# A minibinder for 2-dehydro-3-deoxy-6-phosphogalactonate aldolase

The target was 2-dehydro-3-deoxy-6-phosphogalactonate aldolase from Lentisphaerota.

Target sequence: MKSFEECLKECPLVAILRGITPGEVEDVCDVLYESGVRLLEITLNTSDALECIDIAVRHAGNRMRIGAGTVLTPDDVVRVHGHGGSFIISPNTDVSVIRKTRELGMISMPGFFSPSEAFTAMAAGATYLKLFPAGSLGASYVKDLKAVIKTPIFAVGGVNKDNLASFMKVCIGAGIGSFFYKPGKTLAEIRAGADEMIAVLRDGK

Starting minibinder: HYGLSPEMTQEELVRAFRERLAEFEDIFDSTPDDTLPGGRPGPTPADNEAAFPRFLEFIARFNEVEEEVRERARQ

This is the structural model for those sequences.
Amino acid sequence: MKSFEECLKECPLVAILRGITPGEVEDVCDVLYESGVRLLEITLNTSDALECIDIAVRHAGNRMRIGAGTVLTPDDVVRVHGHGGSFIISPNTDVSVIRKTRELGMISMPGFFSPSEAFTAMAAGATYLKLFPAGSLGASYVKDLKAVIKTPIFAVGGVNKDNLASFMKVCIGAGIGSFFYKPGKTLAEIRAGADEMIAVLRDGK
Amino acid sequence: HYGLSPEMTQEELVRAFRERLAEFEDIFDSTPDDTLPGGRPGPTPADNEAAFPRFLEFIARFNEVEEEVRERARQ
Repeated sequence: MKSFEECLKECPLVAILRGITPGEVEDVCDVLYESGVRLLEITLNTSDALECIDIAVRHAGNRMRIGAGTVLTPDDVVRVHGHGGSFIISPNTDVSVIRKTRELGMISMPGFFSPSEAFTAMAAGATYLKLFPAGSLGASYVKDLKAVIKTPIFAVGGVNKDNLASFMKVCIGAGIGSFFYKPGKTLAEIRAGADEMIAVLRDGK
Repeated sequence: HYGLSPEMTQEELVRAFRERLAEFEDIFDSTPDDTLPGGRPGPTPADNEAAFPRFLEFIARFNEVEEEVRERARQ
């Protein structure tokens, strides 16, 4: 079973599966895996999120890492853990969520904007930091932050084919949402988008 | 503001936050080639720039209200 770190080394992109349905999960996991994706985030604002996490973990948990996004409370962390999720992504810097995540042995990736929020997250035990919305802020903002912030940063929100390479120079990874998946995309569309983004990633090396 | 009130239960607050957060996520995760709810084209750089300070205010409001809800529950 691959660790989060092993999956990250293979592909530093998190696929954000907002609005996925239980019936789609297995096929979407397979398509994304075949394109090279190793990290999946199912957002808790998805109607059947915990069921989708359970299906993804049972189907692909031996070769991918499955986590949750939009995690706002310690109780949500416990529920995700109970369904086999192994990392927690949140939109804000919430110490109680970070601490519960780490207590349960899960990877913690809280959202932040300011250095003060980043230091709060780091003091609480965050494993990684999520800069959201990264596209609005630019890779130069991350570069400046790294003068004082040593915890690795994921760029999320507005990361696209044109700016991925610049973010990857300063970030450990990136989260990709609607370009990979949104409700209504066919498997062929999902595959094409994933193949394209992975090609961009590898060309920028 | 943003539909978040300290008079809410924790469950009401989380639900309200998630609903409004989805709107921001649609803006920031979409590109001009995407279609937003209602058939609108995806956001431009100017749309993202306009949404950014509102997003920061939204997060600050949530943190403020959550603290008040948590404080009330301790009484």

All structures and outcomes described here came from computational predictions, and none was measured.

## Helix 1 and its neighbours

Binder substitutions Ala22→Ser and Asp26→Gly had no appreciable effect on predicted binding. In helix 1, Ser22 turned a glancing contact with target Asn45 into a hydrogen bond, while Gly26 gave up a faint contact with target Arg18. The starting sequence remained the working design, the best so far and the basis of the next variant.

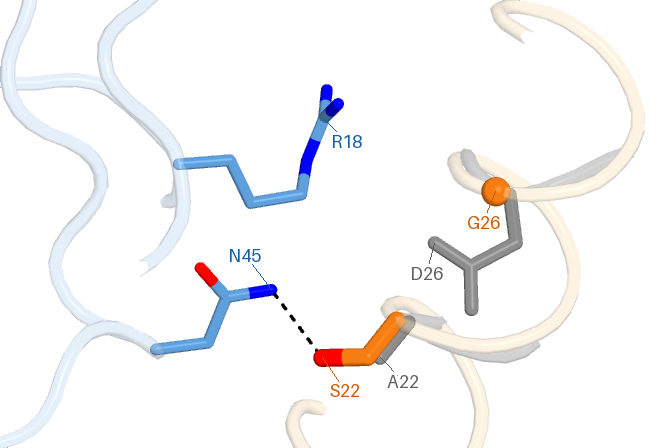
Ala22→Ser and Asp26→Gly, with old side chains in gray, new ones in orange, and target Arg18 and Asn45 in blue. Dashes in these pictures mark polar contacts in a single prediction; the description keeps to bonds found in a majority of the models.

Given Leu21→Glu and Asn63→Ser, the variant was expected to match the working design in binding. Leu21 had packed against target Thr70 and Pro91, whereas glutamate hydrogen-bonded to Thr70, perhaps an even trade. In helix 2, either residue at 63 only grazed target Asn92. Binder Phe62 also replaced binder Arg18 in packing against target Leu72. Neither substitution was kept.

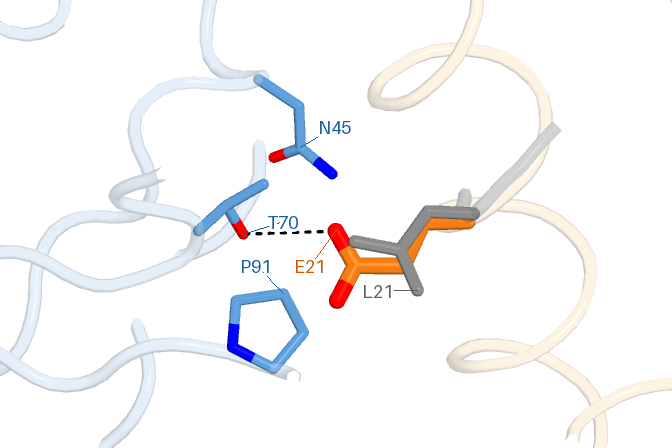
Leu21→Glu beside target Asn45, Thr70 and Pro91.

In the variant with Phe17→Met and Asp26→His, predicted recognition of the target was about equal to that of the working design. Methionine covered target Leu72 and Pro91 as phenylalanine had, suggesting that this nonpolar patch did not require a ring. His26 found no lasting partner, and binder Arg18 lost its hydrogen bond to the backbone of target Thr70. The pair was set aside.

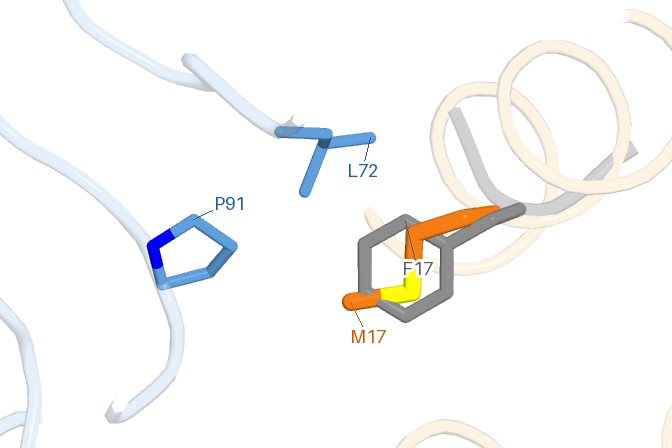
Phe17→Met beside target Leu72 and Pro91.

Phe28→Arg with Asp34→Asn weakened predicted binding. Phe28 had rested on target Phe132 and Pro133, its backbone hydrogen-bonded to that of target Gly158. Asp34, in the following loop, had a hydrogen bond to target Ser178 and a salt bridge to target Lys182. The discarded variant could not be placed reliably, so either the new charge on a nonpolar patch or the lost salt bridge might have been responsible.

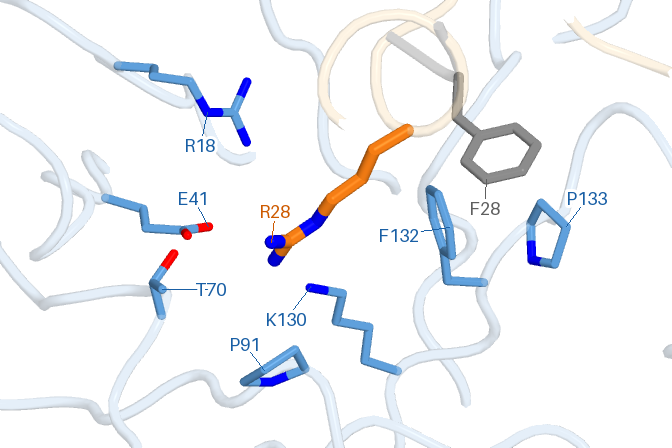
Phe28→Arg with target residues including Arg18, Phe132 and Pro133.

Given Glu25→Gly, the variant was expected to bind less well than the working design and was dropped. Glu25 had formed a salt bridge with target Arg18 and a hydrogen bond with target Asn45. No dependable structure emerged, but glycine could supply neither side-chain interaction and may also have loosened the helix.

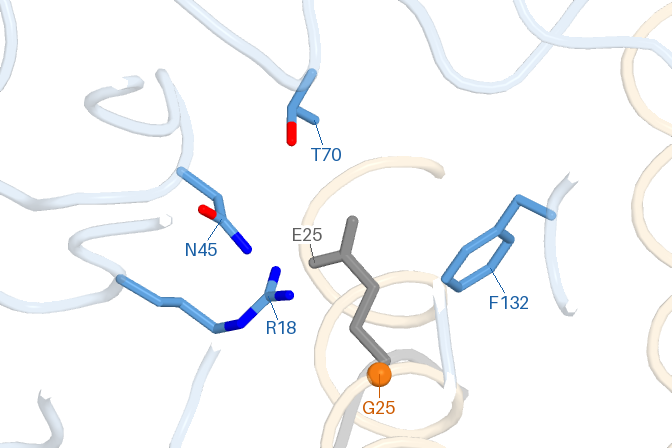
Glu25→Gly near target Arg18, Asn45, Thr70 and Phe132.

In the Glu25→Tyr variant, modelled recognition was on a par with the working design. The ring lay against target Arg18 and Phe132, while binder Gln10 and Phe62 gained packing with target Thr73 and Leu72, respectively. Packing apparently could stand in for the salt bridge, although Glu25 was retained.

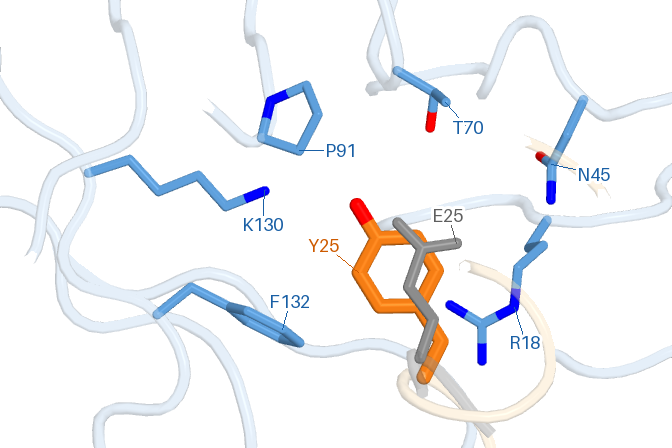
Glu25→Tyr with target residues including Arg18, Asn45 and Phe132.

Glu25→Leu with Phe28→Ala reduced computed binding and was not kept. The pair removed both the charge facing target Arg18 and the ring covering target Phe132 and Pro133. The new contacts were uncertain, and the loss could not be assigned to either substitution.

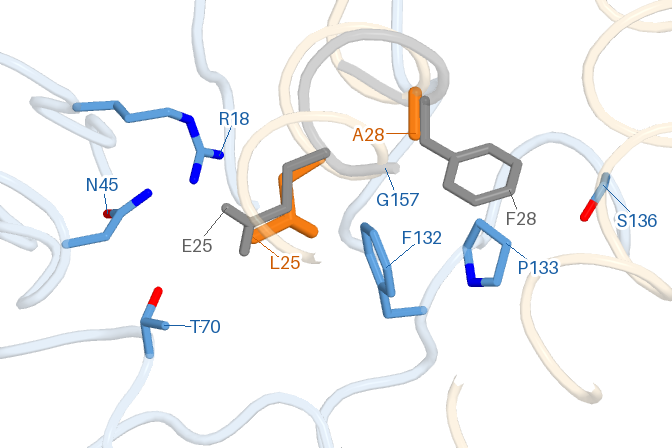
Glu25→Leu and Phe28→Ala with target residues including Arg18, Phe132 and Pro133.

## Both helices across the target face

Given Leu56→Phe, the variant was expected to bind about as well as the working design. Both side chains reached from helix 2 to pack against target Phe113, so the larger one seemed to add little. Elsewhere, binder Gln10 gained packing with target Thr73, and binder Arg18 lost it with target Leu72. Leucine stayed.

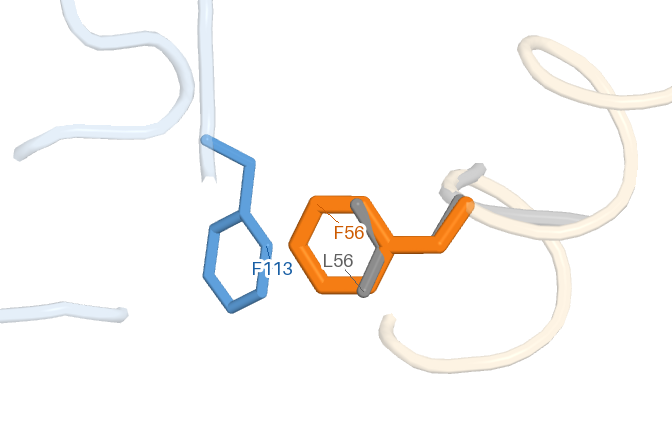
Leu56→Phe beside target Phe113.

In the Asp29→Ile variant, predicted recognition was poorer than in the working design. Asp29 had made a salt bridge with target Arg18 and, through its backbone, a hydrogen bond with target Ser178. The rejected variant gave no trustworthy pose. Isoleucine removed the charge, and its β-branched shape may have offered little in return.

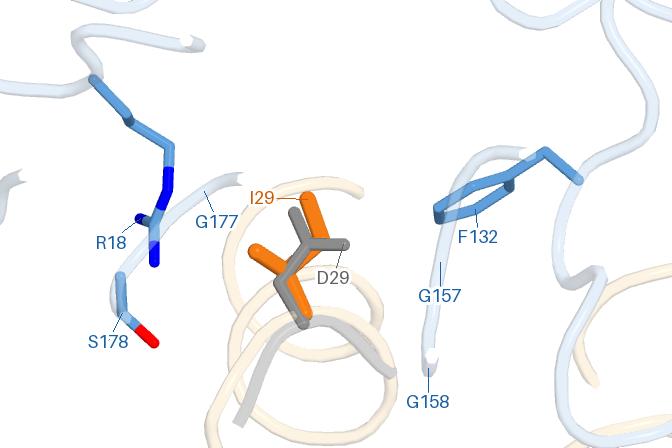
Asp29→Ile with target residues including Arg18, Gly157 and Ser178.

Phe28→Ala with Asn48→Asp weakened modelled binding and was dropped. Alanine lacked the ring that had met target Phe132 and Pro133, while Asn48 in helix 2 had only brushed target Ser136. Lost packing was a plausible cause, but the binder's position was unresolved and the added negative charge could also have mattered.

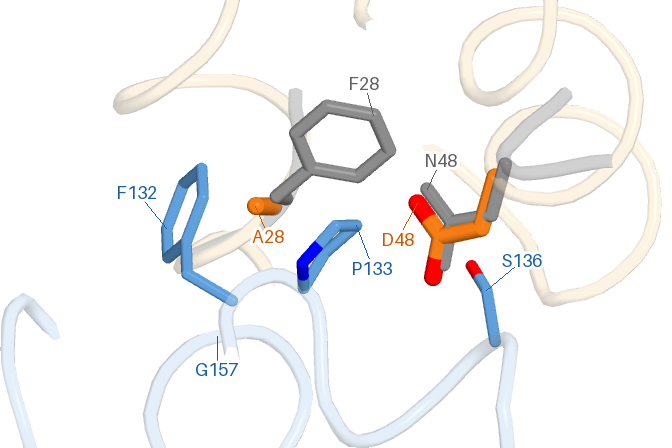
Phe28→Ala and Asn48→Asp near target Phe132, Pro133, Ser136 and Gly157.

Given Arg18→Leu in the binder, the variant was expected to fall short of the working design in binding. This arginine had packed against target Leu72, hydrogen-bonded to the backbone of target Thr70 and formed a salt bridge with target Asp76. Leucine's contacts could not be established, but its side chain could make neither polar interaction, which probably explained the decline. Arginine stayed.

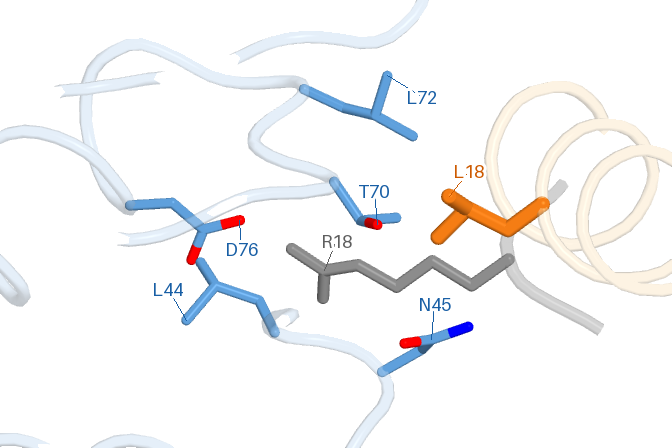
Binder Arg18→Leu near target Leu44, Asn45, Thr70, Leu72 and Asp76.

In the variant with Phe17→His and Phe28→His, computed recognition fell below that of the working design. Phe17 had covered target Leu72 and Pro91, and Phe28 target Phe132 and Pro133. The more polar histidine may have suited these patches poorly, though without a reliable structure or separate variants neither position could be singled out. Both phenylalanines were retained.

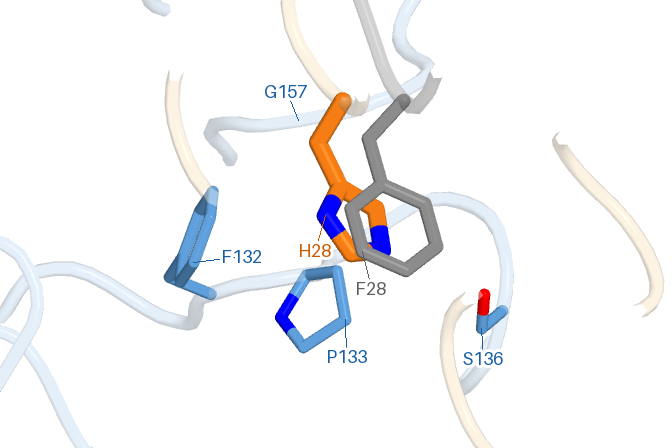
Phe28→His near target Phe132, Pro133, Ser136 and Gly157.

Asp29→Tyr left predicted binding essentially unchanged and was not adopted. Tyrosine lost the salt bridge but packed against target Ile16, Arg18, Phe132, Val156 and Gly157, keeping backbone hydrogen bonding to target Ser178. Binder Ala22 gained a backbone hydrogen bond to target Arg18, and binder Thr31 met target Phe179. Unlike isoleucine, tyrosine seemed to reach enough surface to repay the lost charge.

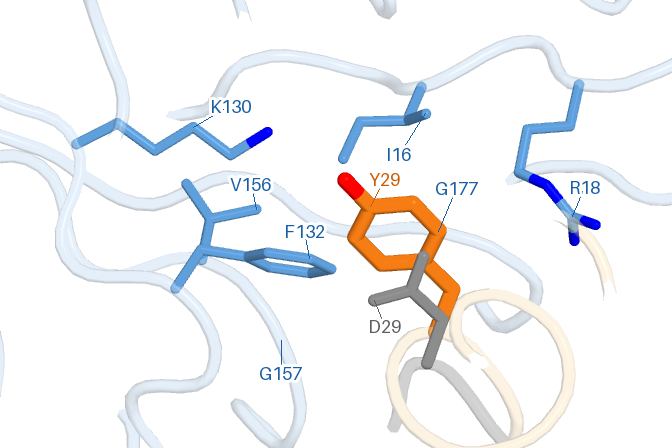
Asp29→Tyr with target residues including Ile16, Arg18, Phe132 and Val156.

## The region around target Thr73 and Asp94

Tyr2→Phe with Gln10→Glu improved predicted binding, and this variant became the working design. Neither ring at position 2, in the opening loop, held a steady target contact. In helix 1, Glu10 packed against target Thr73, which glutamine had only skimmed. Binder Phe62 settled against target Leu72, and binder Arg70 gained hydrogen bonds to that residue's backbone and to target Ser96. A closer fit in this region may have explained the gain, but the credit belonged to the pair.

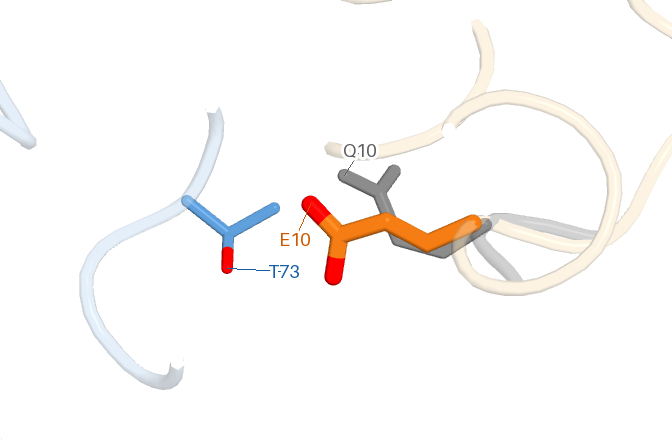
Gln10→Glu beside target Thr73.

Given Glu66→Met, the variant was expected to surpass the working design in binding by a large margin. Glu66, in helix 2, had held a negative charge close to target Asp94, itself negative. Neutral methionine made only light contact with target Leu72 and Thr73, so relief of repulsion was a likelier explanation than new packing. Met66 was carried forward.

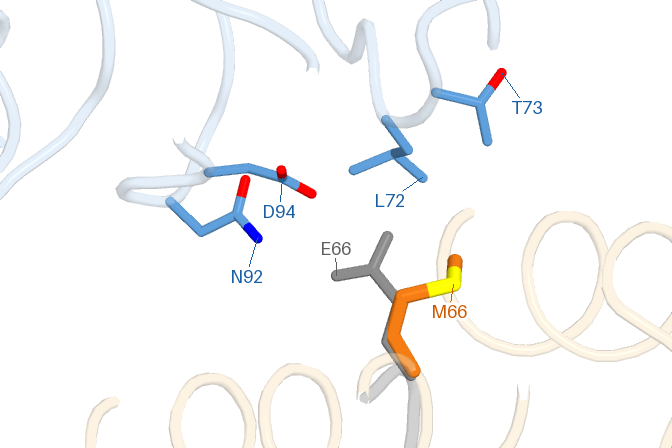
Glu66→Met near target Leu72, Thr73, Asn92 and Asp94.

## The region around target Ser136 and Ser178

In the Asn48→Lys variant, predicted recognition was improved over the working design, and Lys48 was kept. Like asparagine, lysine scarcely reached target Ser136, so the contacts did not explain the gain. Longer-range electrostatics or lysine's greater preference for helices might have contributed.

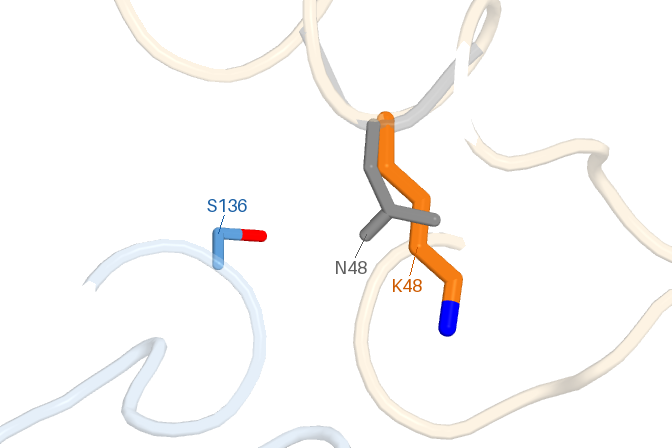
Asn48→Lys beside target Ser136.

Phe28→Leu made no clear difference to modelled binding. Leucine preserved the packing against target Phe132 and Pro133, though not the backbone hydrogen bond to target Gly158. Binder Asp29 and Thr31 gained packing with target Gly157 and Asn160, respectively, and a hydrogen bond to target Ser178 passed from binder Asp29 to Asp34. A sizeable nonpolar side chain therefore seemed sufficient here, but Phe28 stayed.

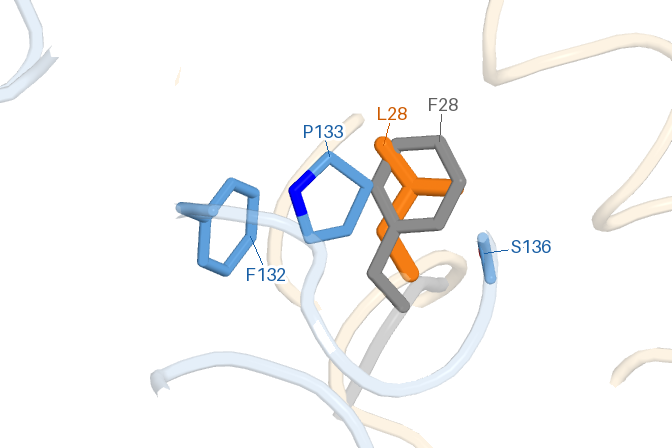
Phe28→Leu near target Phe132, Pro133 and Ser136.

Given Asp34→Ser, the variant was expected to roughly equal the working design in binding and was not kept. Although Asp34 had engaged target Ser178 and Lys182 in the starting complex, in the working design it merely grazed Lys182. Serine made no persistent contact, but there was apparently little left to lose.

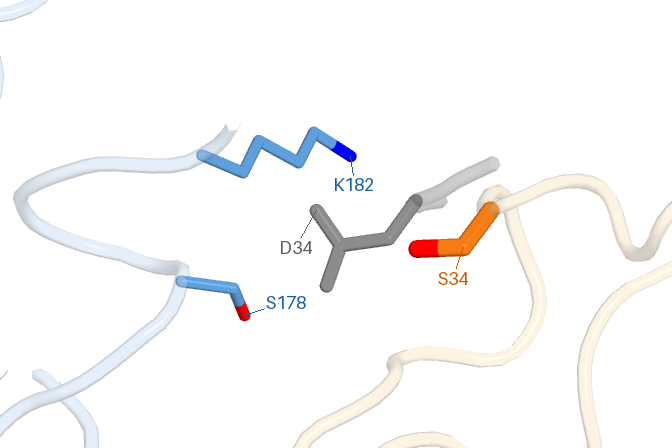
Asp34→Ser near target Ser178 and Lys182.

## The interface as a whole

The best design carried Tyr2→Phe, Gln10→Glu, Asn48→Lys and Glu66→Met. It was predicted to bind far better than the start, and its interface was modelled with confidence.

Final sequence: HFGLSPEMTEEELVRAFRERLAEFEDIFDSTPDDTLPGGRPGPTPADKEAAFPRFLEFIARFNEVMEEVRERARQ

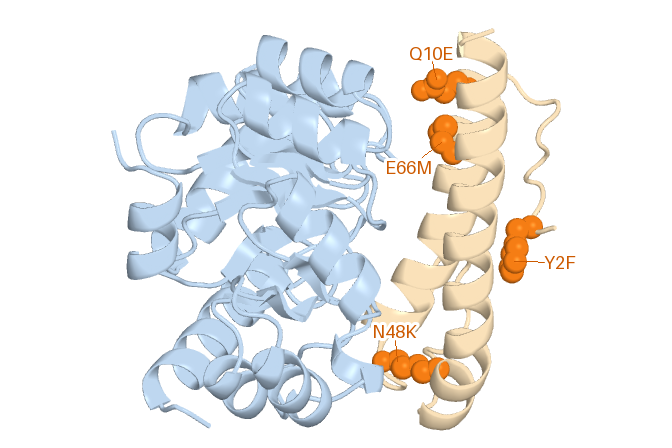
The whole final complex, with the target in pale blue, the binder in pale orange and the side chains that differ from the start as orange spheres.

The predictions favored substantial nonpolar side chains on the target's hydrophobic patches. Binder Phe17 covered target Leu72 and Pro91, binder Phe28 and Phe55 covered target Phe132 and Pro133, and binder Phe52 and Leu56 met target Phe113. Methionine at 17, leucine at 28 and phenylalanine at 56 were tolerated. Variants with a small, polar or charged residue at 28 fared worse, although each carried a second substitution.

Among the polar positions, the predictions favored arginine at binder position 18, facing target Thr70 and Asp76. Binder positions 25 and 29, near target Arg18, accepted either their original acids or a well-packed tyrosine, whereas Gly25 and Ile29 were choices to avoid. Lysine at 48 and the pairing of Phe2 with Glu10 were also preferred. The largest predicted gain came from an uncharged residue at binder position 66, which argued against placing an acid beside target Asp94. In the final model, that aspartate instead formed a salt bridge with binder Arg70.